Mutating a nanobody against a NIPSNAP domain protein

The target is a NIPSNAP domain-containing protein from Halieaceae: MKNVLLAVLLLLPLGAMAQEDYSWGSYWSVTSVDTMDGRFDDYIADLKKNWRRSLEMQKKDGHVLSYRMFANADKRMGEPDLWLFVEHKSAGSAYDLPYDYWEKMADKLWGSTEKGDKANVKRGELRTIMSSTLLREFDFK

The starting binder is a nanobody: QVQLQESGGGLVQPGGSLRLSCAASGSSISVYNMGWYRQPPGKQREWVATILPGGSTYYADSVKGRFAISRDNAKNTVYLQMNDLKPEDTAVYYCNAFESYLFSWGQGTQVTVSS

A model of the two together, with the target as the first chain:
Amino acid sequence: MKNVLLAVLLLLPLGAMAQEDYSWGSYWSVTSVDTMDGRFDDYIADLKKNWRRSLEMQKKDGHVLSYRMFANADKRMGEPDLWLFVEHKSAGSAYDLPYDYWEKMADKLWGSTEKGDKANVKRGELRTIMSSTLLREFDFK
Amino acid sequence: QVQLQESGGGLVQPGGSLRLSCAASGSSISVYNMGWYRQPPGKQREWVATILPGGSTYYADSVKGRFAISRDNAKNTVYLQMNDLKPEDTAVYYCNAFESYLFSWGQGTQVTVSS
Repeated sequence: MKNVLLAVLLLLPLGAMAQEDYSWGSYWSVTSVDTMDGRFDDYIADLKKNWRRSLEMQKKDGHVLSYRMFANADKRMGEPDLWLFVEHKSAGSAYDLPYDYWEKMADKLWGSTEKGDKANVKRGELRTIMSSTLLREFDFK
Repeated sequence: QVQLQESGGGLVQPGGSLRLSCAASGSSISVYNMGWYRQPPGKQREWVATILPGGSTYYADSVKGRFAISRDNAKNTVYLQMNDLKPEDTAVYYCNAFESYLFSWGQGTQVTVSS
């Protein structure tokens, strides 16, 4: 009488366990900004002209889901004047899109990448970036 | 606002190594996605590598495993270590700082890989 105990090695998917309390949502990039003295309104106009138009094109193309702008209503020392939030379709939308996508966008917005570079120089005269943070939203289950 | 200057380009034989530097001024690189792009002769500028403010790195498939991007925020400098260079790596290499859709570019540095 042969009793052969066959040890079955089960290949379990590692890292497939669902988190019980939460699920991951969108990636958000958040830029915090101090405007140069006396340039707050100029910066908002520049954002409307350039930043908003670029994000609306990225939304139309399905890379950006939403964006929000917050002014600091009760500014304390060391805090920014503005937070600019962008919700992305994927983690890598800012680094993962091909250069020709950005080149075509610059062509549509300003007529060339060279003119887009000049717009960037002018924006740099209006504000200082204080931080750039990549966030990931989560929701309770 | 942020101004970038590349250096370290040159002529190198296939299989060789080169380290590019990108010195920044006018603003801290600590708040930017910093990157390298390249423009091969007669071709469009193409993405090579990105390093996020937190230190996460990403690479184009064509350079993955051969190139390493790094940043030194204290020196306000970004590096591209290029190993096992191939003739197809011949290009003008541009450092960039990226915010949303806007690039701040350096002047570029020529890398030529030929026997």

The target site combines helical aromatics (Tyr43, Trp51, Tyr95, Tyr99, Trp102, Trp110), two arginines (Arg123, Arg127) and a strand carrying Ile129 to Ser132. Numbering is sequential along each chain, without an antibody scheme. Every structure and binding outcome here is a computer prediction, not a measurement.

Q: In the first round, is Ser100 to Glu in the binder's CDR3 a good or bad idea?

A: Good idea; predicted affinity rises, and the mutation stays. Serine hardly reaches the target. Glutamate forms salt bridges with target Arg123 and Arg127, hydrogen-bonds to Tyr43 and rests against Trp51. Its reach and negative charge probably suit this basic patch.

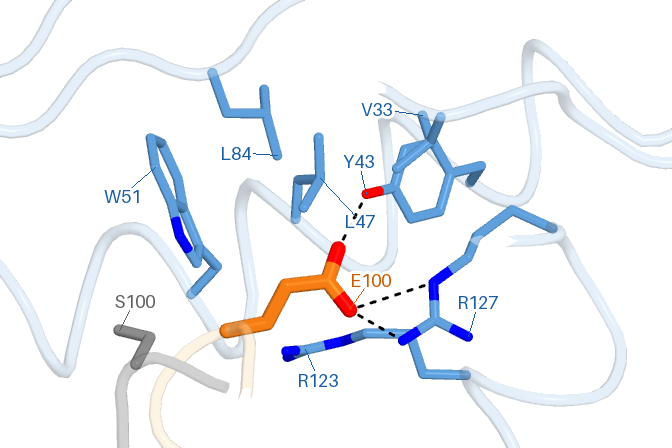
Ser100 to Glu, old side chain gray and new orange, with target residues including Tyr43, Arg123 and Arg127 in blue. Throughout, dashed lines are the polar contacts of just the one model drawn; a bond that most other predictions lack is treated as absent in the text.

Q: Keep or cut Tyr32 to Glu, Tyr58 to Leu, Phe103 to Gly and Ser104 to Asp?

A: Cut; predicted binding is far worse than for the best design so far. Glycine loses Phe103's packing against target Tyr99 and Trp102, while the two new acids only graze target Ile129 and Asn120. Leu58 shifts onto target Tyr95. Lost aromatic packing may matter, but the mutations cannot be judged separately.

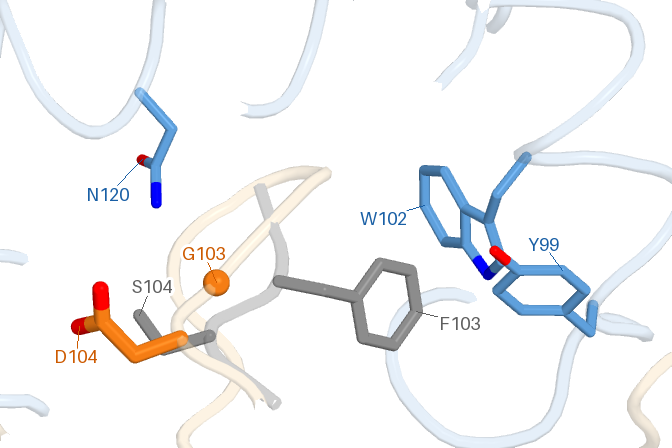
Phe103 to Gly and Ser104 to Asp, with target Tyr99, Trp102 and Asn120.

Q: Are Leu52 to Ile, Pro53 to Lys, Tyr101 to Phe and Ser104 to Thr harmful or helpful?

A: Very harmful together, the prediction says. Without its hydroxyl, binder residue 101 loses a hydrogen bond to target His88, and Ile52 lets go of target Leu134. Lys53 adds a bond to target Ser132 and Thr104 retains one to Asn120, apparently without making up the difference.

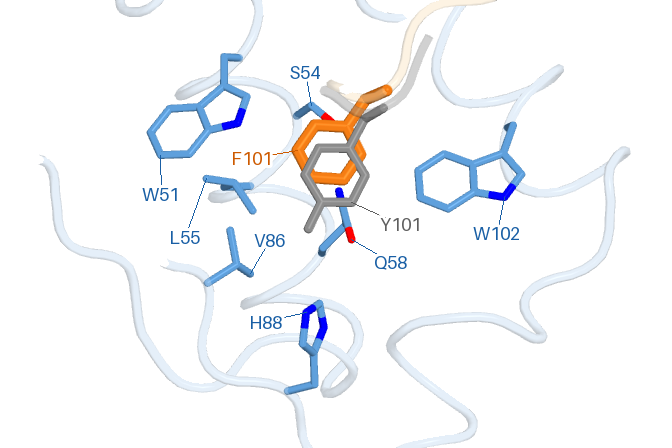
Tyr101 to Phe, with target Trp51, His88 and Trp102.

Q: Is Leu102 to Gly a good or bad idea?

A: Good idea; modelled affinity rises, and glycine is carried forward. Leucine lies against target Trp110, Asn120 and Arg123, and nearly all of that contact goes. Elsewhere, binder Val31 gains backbone hydrogen bonds to target Ser132, and binder Glu99 changes partners. A smaller, more flexible residue may let the nanobody settle better.

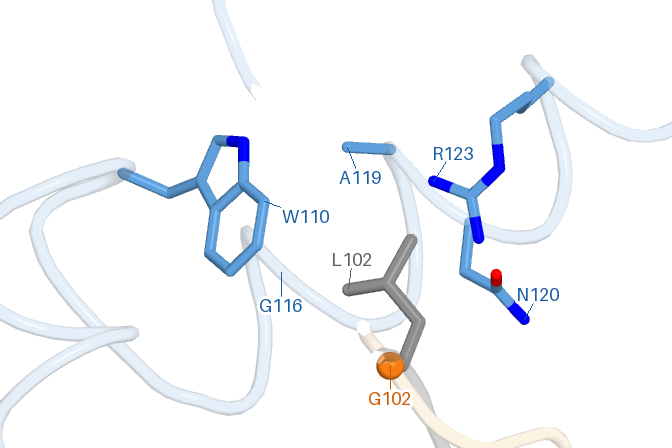
Leu102 to Gly, with target Trp110, Asn120 and Arg123.

Q: What is the call on Glu100 to Tyr: keep, cut or indifferent?

A: Cut; computed binding worsens sharply. The ring lies against target Ser29 and His88, giving up both arginine salt bridges and the bond to Tyr43. Binder Val31 also loses its new bonds. Bulk seems a poor substitute for charge here.

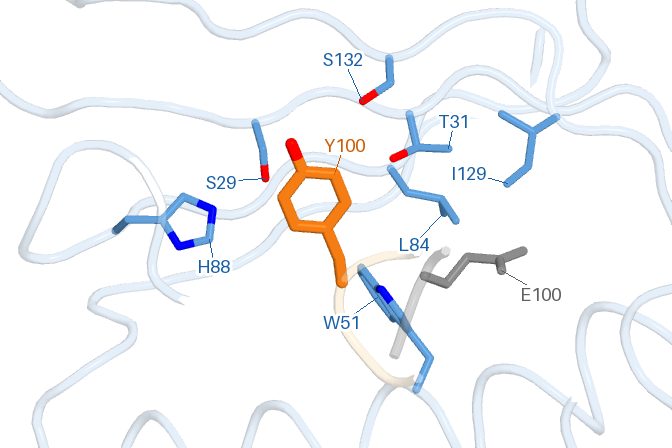
Glu100 to Tyr, with target Ser29, Thr31 and His88.

Q: Is Val31 to Ser in CDR1 harmful or helpful?

A: Neither, apparently; predicted binding is similar, so valine stays. Both residues touch target Ile129 and Met130 and bond to Ser132 through their backbone, which may explain the tolerance. Serine's extra hydrogen bond to the target's Met130 backbone brings no evident benefit.

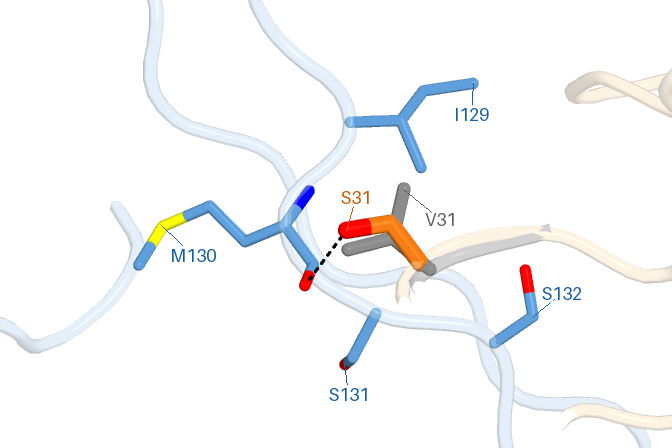
Val31 to Ser, with target Ile129, Met130 and Ser132.

Q: Tyr101 to His: good idea or bad?

A: Neither, really. Predicted binding holds steady, and tyrosine remains. In the best design so far, it hydrogen-bonds to target Asp46, Asn50 and Arg123. Histidine keeps only the last bond but still nestles against target Trp51 and Trp110, so a polar ring may be enough.

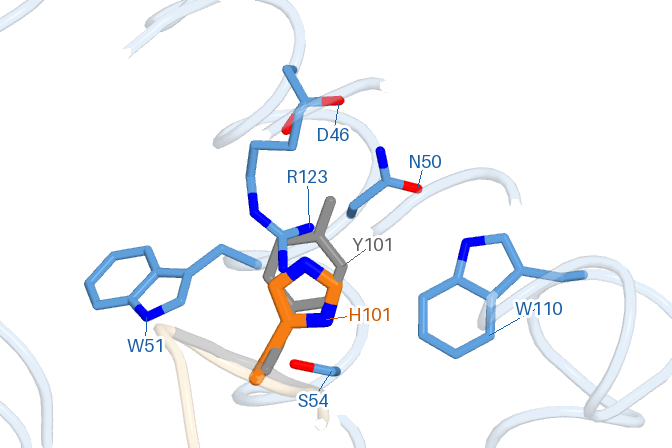
Tyr101 to His, with target Asp46, Asn50, Trp51 and Arg123.

Q: Keep or cut Asn33 to Pro, Tyr58 to Phe, Phe98 to Lys and Phe103 to Pro?

A: Keep all four; predicted binding improves. Where their predecessors make only glancing contact, Pro33 meets target Tyr95 and Ser132, and Phe58 meets target Ala91 and Tyr95. Lys98 adds a hydrogen bond to the target's Ala94 backbone. Pro103 stays against target Trp102 but loses a backbone bond to Asn120. Closer packing around Tyr95 could explain the gain, though no mutation can claim it alone.

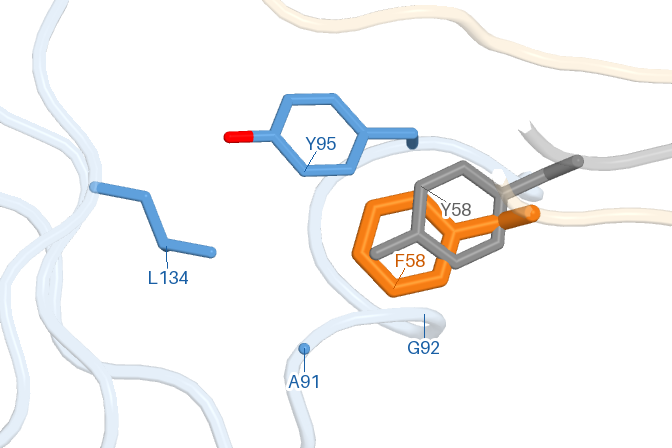
Tyr58 to Phe, with target Ala91, Gly92 and Tyr95.

Q: Are Thr50 to Leu, Leu52 to Val, Phe58 to His and Gly102 to Leu harmful or helpful?

A: Harmful, with a large predicted loss. Leu50 and Val52 still touch target Tyr95, but valine no longer reaches Leu134, and binder His58 finds no lasting partner. Leu102 regains contact with target Trp110 while undoing an earlier improvement. Both that reversal and thinner CDR2 packing may contribute.

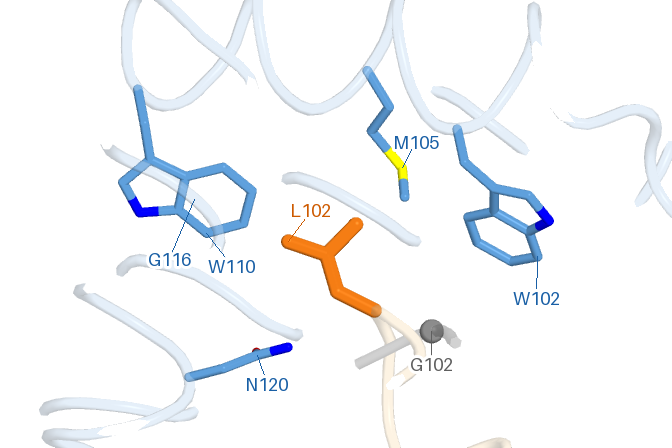
Gly102 to Leu, with target Trp102, Trp110 and Gly116.

Q: Is Ser104 to Asp, on its own, a good or bad idea?

A: Neither; modelled binding holds steady, and serine stays. Aspartate turns a faint contact with target Asn120 into a hydrogen bond, perhaps one worth little more than the bonds to water it replaces.

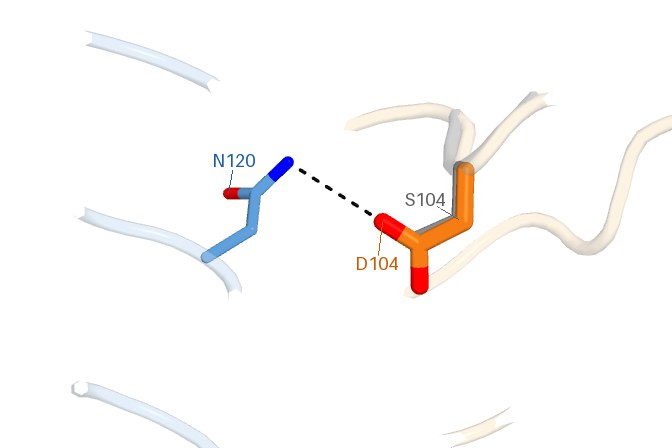
Ser104 to Asp, with target Asn120.

Q: Lys98 to Tyr: keep, cut or indifferent?

A: Indifferent; predicted binding is flat, so lysine remains. Lysine bonds to the target backbone at Ala94 and touches Trp102, whereas tyrosine bonds to the backbone of target Tyr95 and leans on that residue. The exchange looks roughly even.

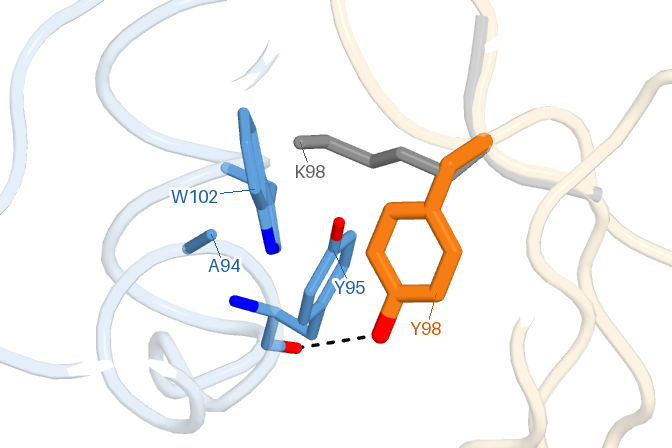
Lys98 to Tyr, with target Ala94, Tyr95 and Trp102.

Q: Are Leu52 to Met, Pro53 to Ser, Phe58 to Tyr and Glu100 to Asp harmful or helpful?

A: Harmful; computed binding falls steeply. Yet Asp100 retains the bonds to target Tyr43 and Arg127, Met52 keeps leucine's partners, and Ser53 adds a hydrogen bond. The shorter acid does lose target Leu84, Tyr58 disengages, and binder Tyr101 leaves target Trp110. These contacts do not fully explain so large a drop.

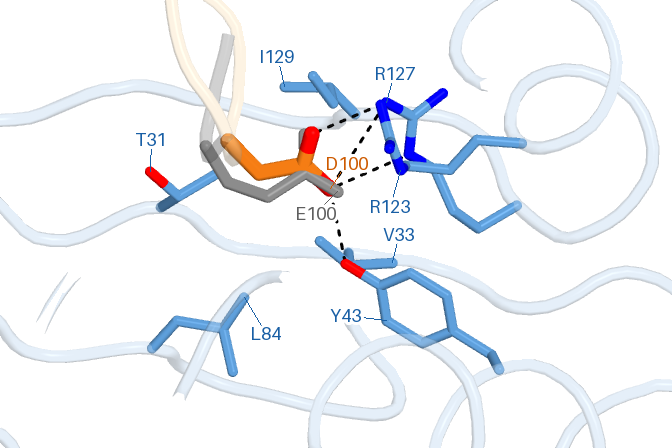
Glu100 to Asp, with target Tyr43, Leu84 and Arg127.

Q: Ser104 to Arg: good idea or bad?

A: Neither, really; expected binding is about the same, and serine stays. Serine skims target Asn120, and arginine merely skims Asn120 and Val121. With either charge tolerated, this position looks peripheral.

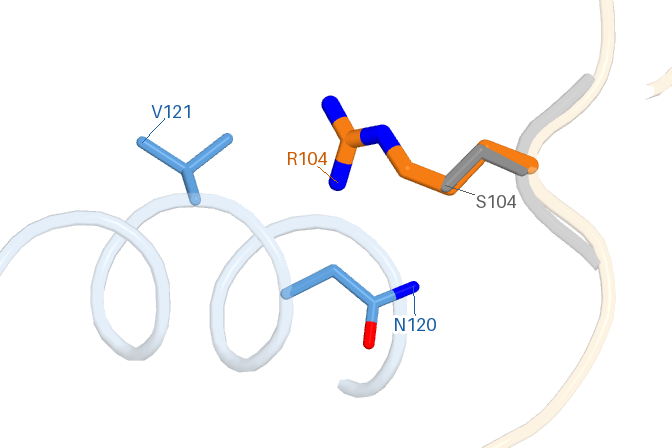
Ser104 to Arg, with target Asn120 and Val121.

Q: What is the call on Phe58 to Tyr alone: keep, cut or indifferent?

A: Indifferent; predicted binding is flat, and phenylalanine is retained. Tyrosine keeps contact with target Ala91 while losing Tyr95. This mutation by itself therefore does not account for the drop in round twelve.

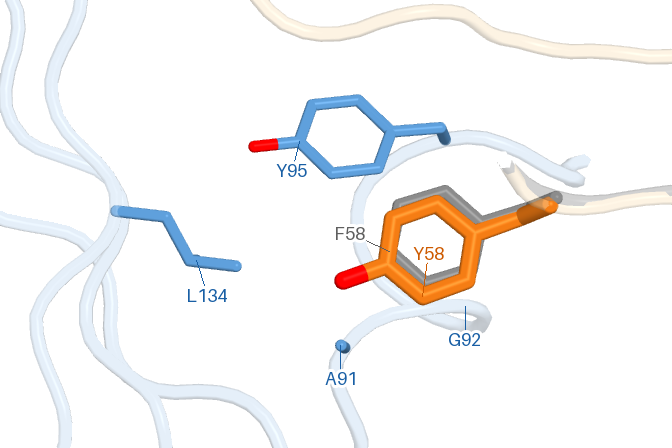
Phe58 to Tyr, with target Ala91 and Tyr95.

Q: Are Leu52 to Phe, Thr57 to Ala, Glu100 to Ser and Pro103 to Phe harmful or helpful?

A: Harmful, by a wide predicted margin. Ser100 forfeits the salt bridge to target Arg127 and the bonds to Tyr43 and Trp51, and binder Phe103 only brushes target Trp102. Phe52 keeps leucine's partners, and position 57 stays off the interface. Given the first round, losing glutamate is the likeliest cause.

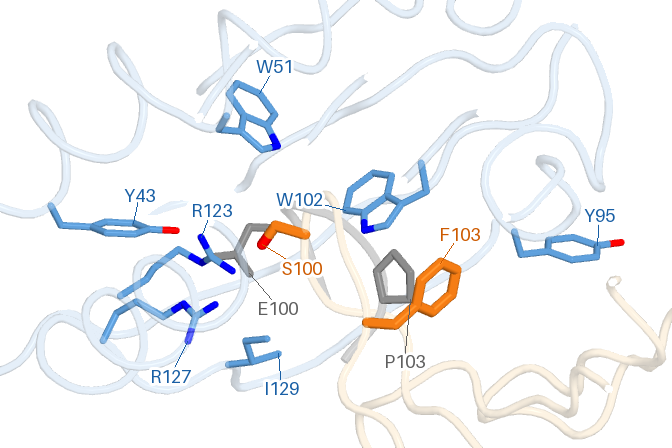
Glu100 to Ser and Pro103 to Phe, with target Tyr43, Trp102 and Arg127.

Q: Are Ser56 to Gly, Phe58 to Tyr, Glu100 to Ser and Pro103 to Phe a good or bad idea?

A: Bad idea; modelled binding drops a long way. Position 56 has no stable contact either way, Tyr58 still meets target Ala91, and Phe103 now sits against target Trp102 and bonds to Asn120. Binder Lys98 loses its contacts, however, and Ser100 again gives up glutamate's network, which remains the leading suspect.

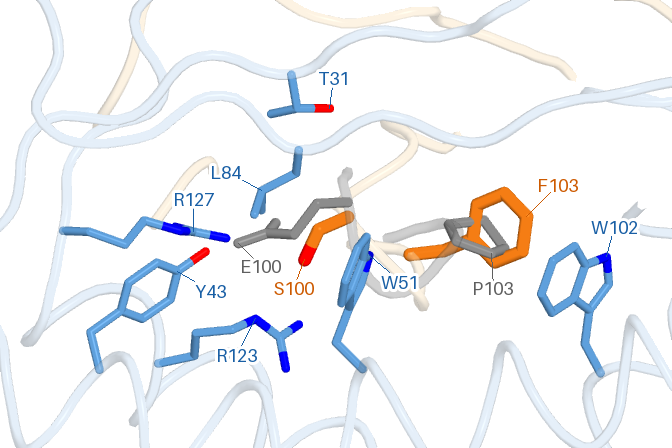
Glu100 to Ser and Pro103 to Phe, with target Trp51, Leu84 and Trp102.

The best design overall comes from round eight and is predicted to bind far better than the start, with a confidently modelled interface. It carries Asn33 to Pro, Tyr58 to Phe, Phe98 to Lys, Ser100 to Glu, Leu102 to Gly and Phe103 to Pro.

Its sequence is: QVQLQESGGGLVQPGGSLRLSCAASGSSISVYPMGWYRQPPGKQREWVATILPGGSTFYADSVKGRFAISRDNAKNTVYLQMNDLKPEDTAVYYCNAKEEYGPSWGQGTQVTVSS

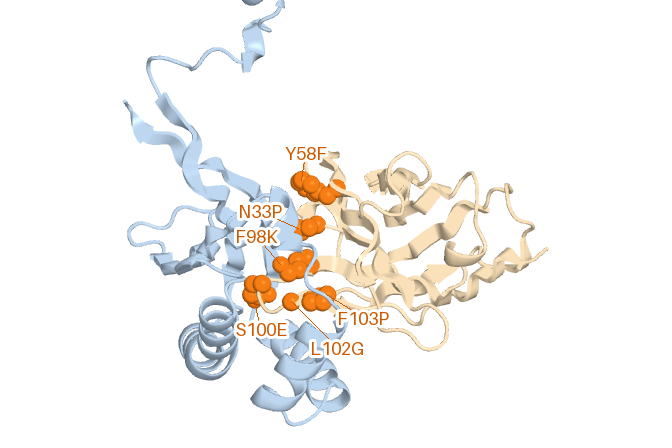
The final complex, target pale blue and binder pale orange, with side chains that differ from the start as orange spheres.

Above all, the predictions favor glutamate at binder position 100, reaching target Tyr43 and Arg127. Beside it they favor a polar ring at 101, against target Trp51 and Trp110, and glycine over leucine at 102. Binder Pro33, Leu52 and Phe58 supply nonpolar packing around target Tyr95, and binder Lys98 and Pro103 meet target Trp102, although support for these comes from grouped mutations. The backbone of binder residue 31 bonds to target Ser132, while framework Tyr37, Arg45 and Trp105 cover target Tyr99.

Binder positions 31, 58, 98 and 104 tolerate the single mutations tried, and an extra hydrogen bond alone need not improve predicted binding. The changes to avoid are replacing Glu100 and, less certainly, thinning the packing at binder positions 52 and 103.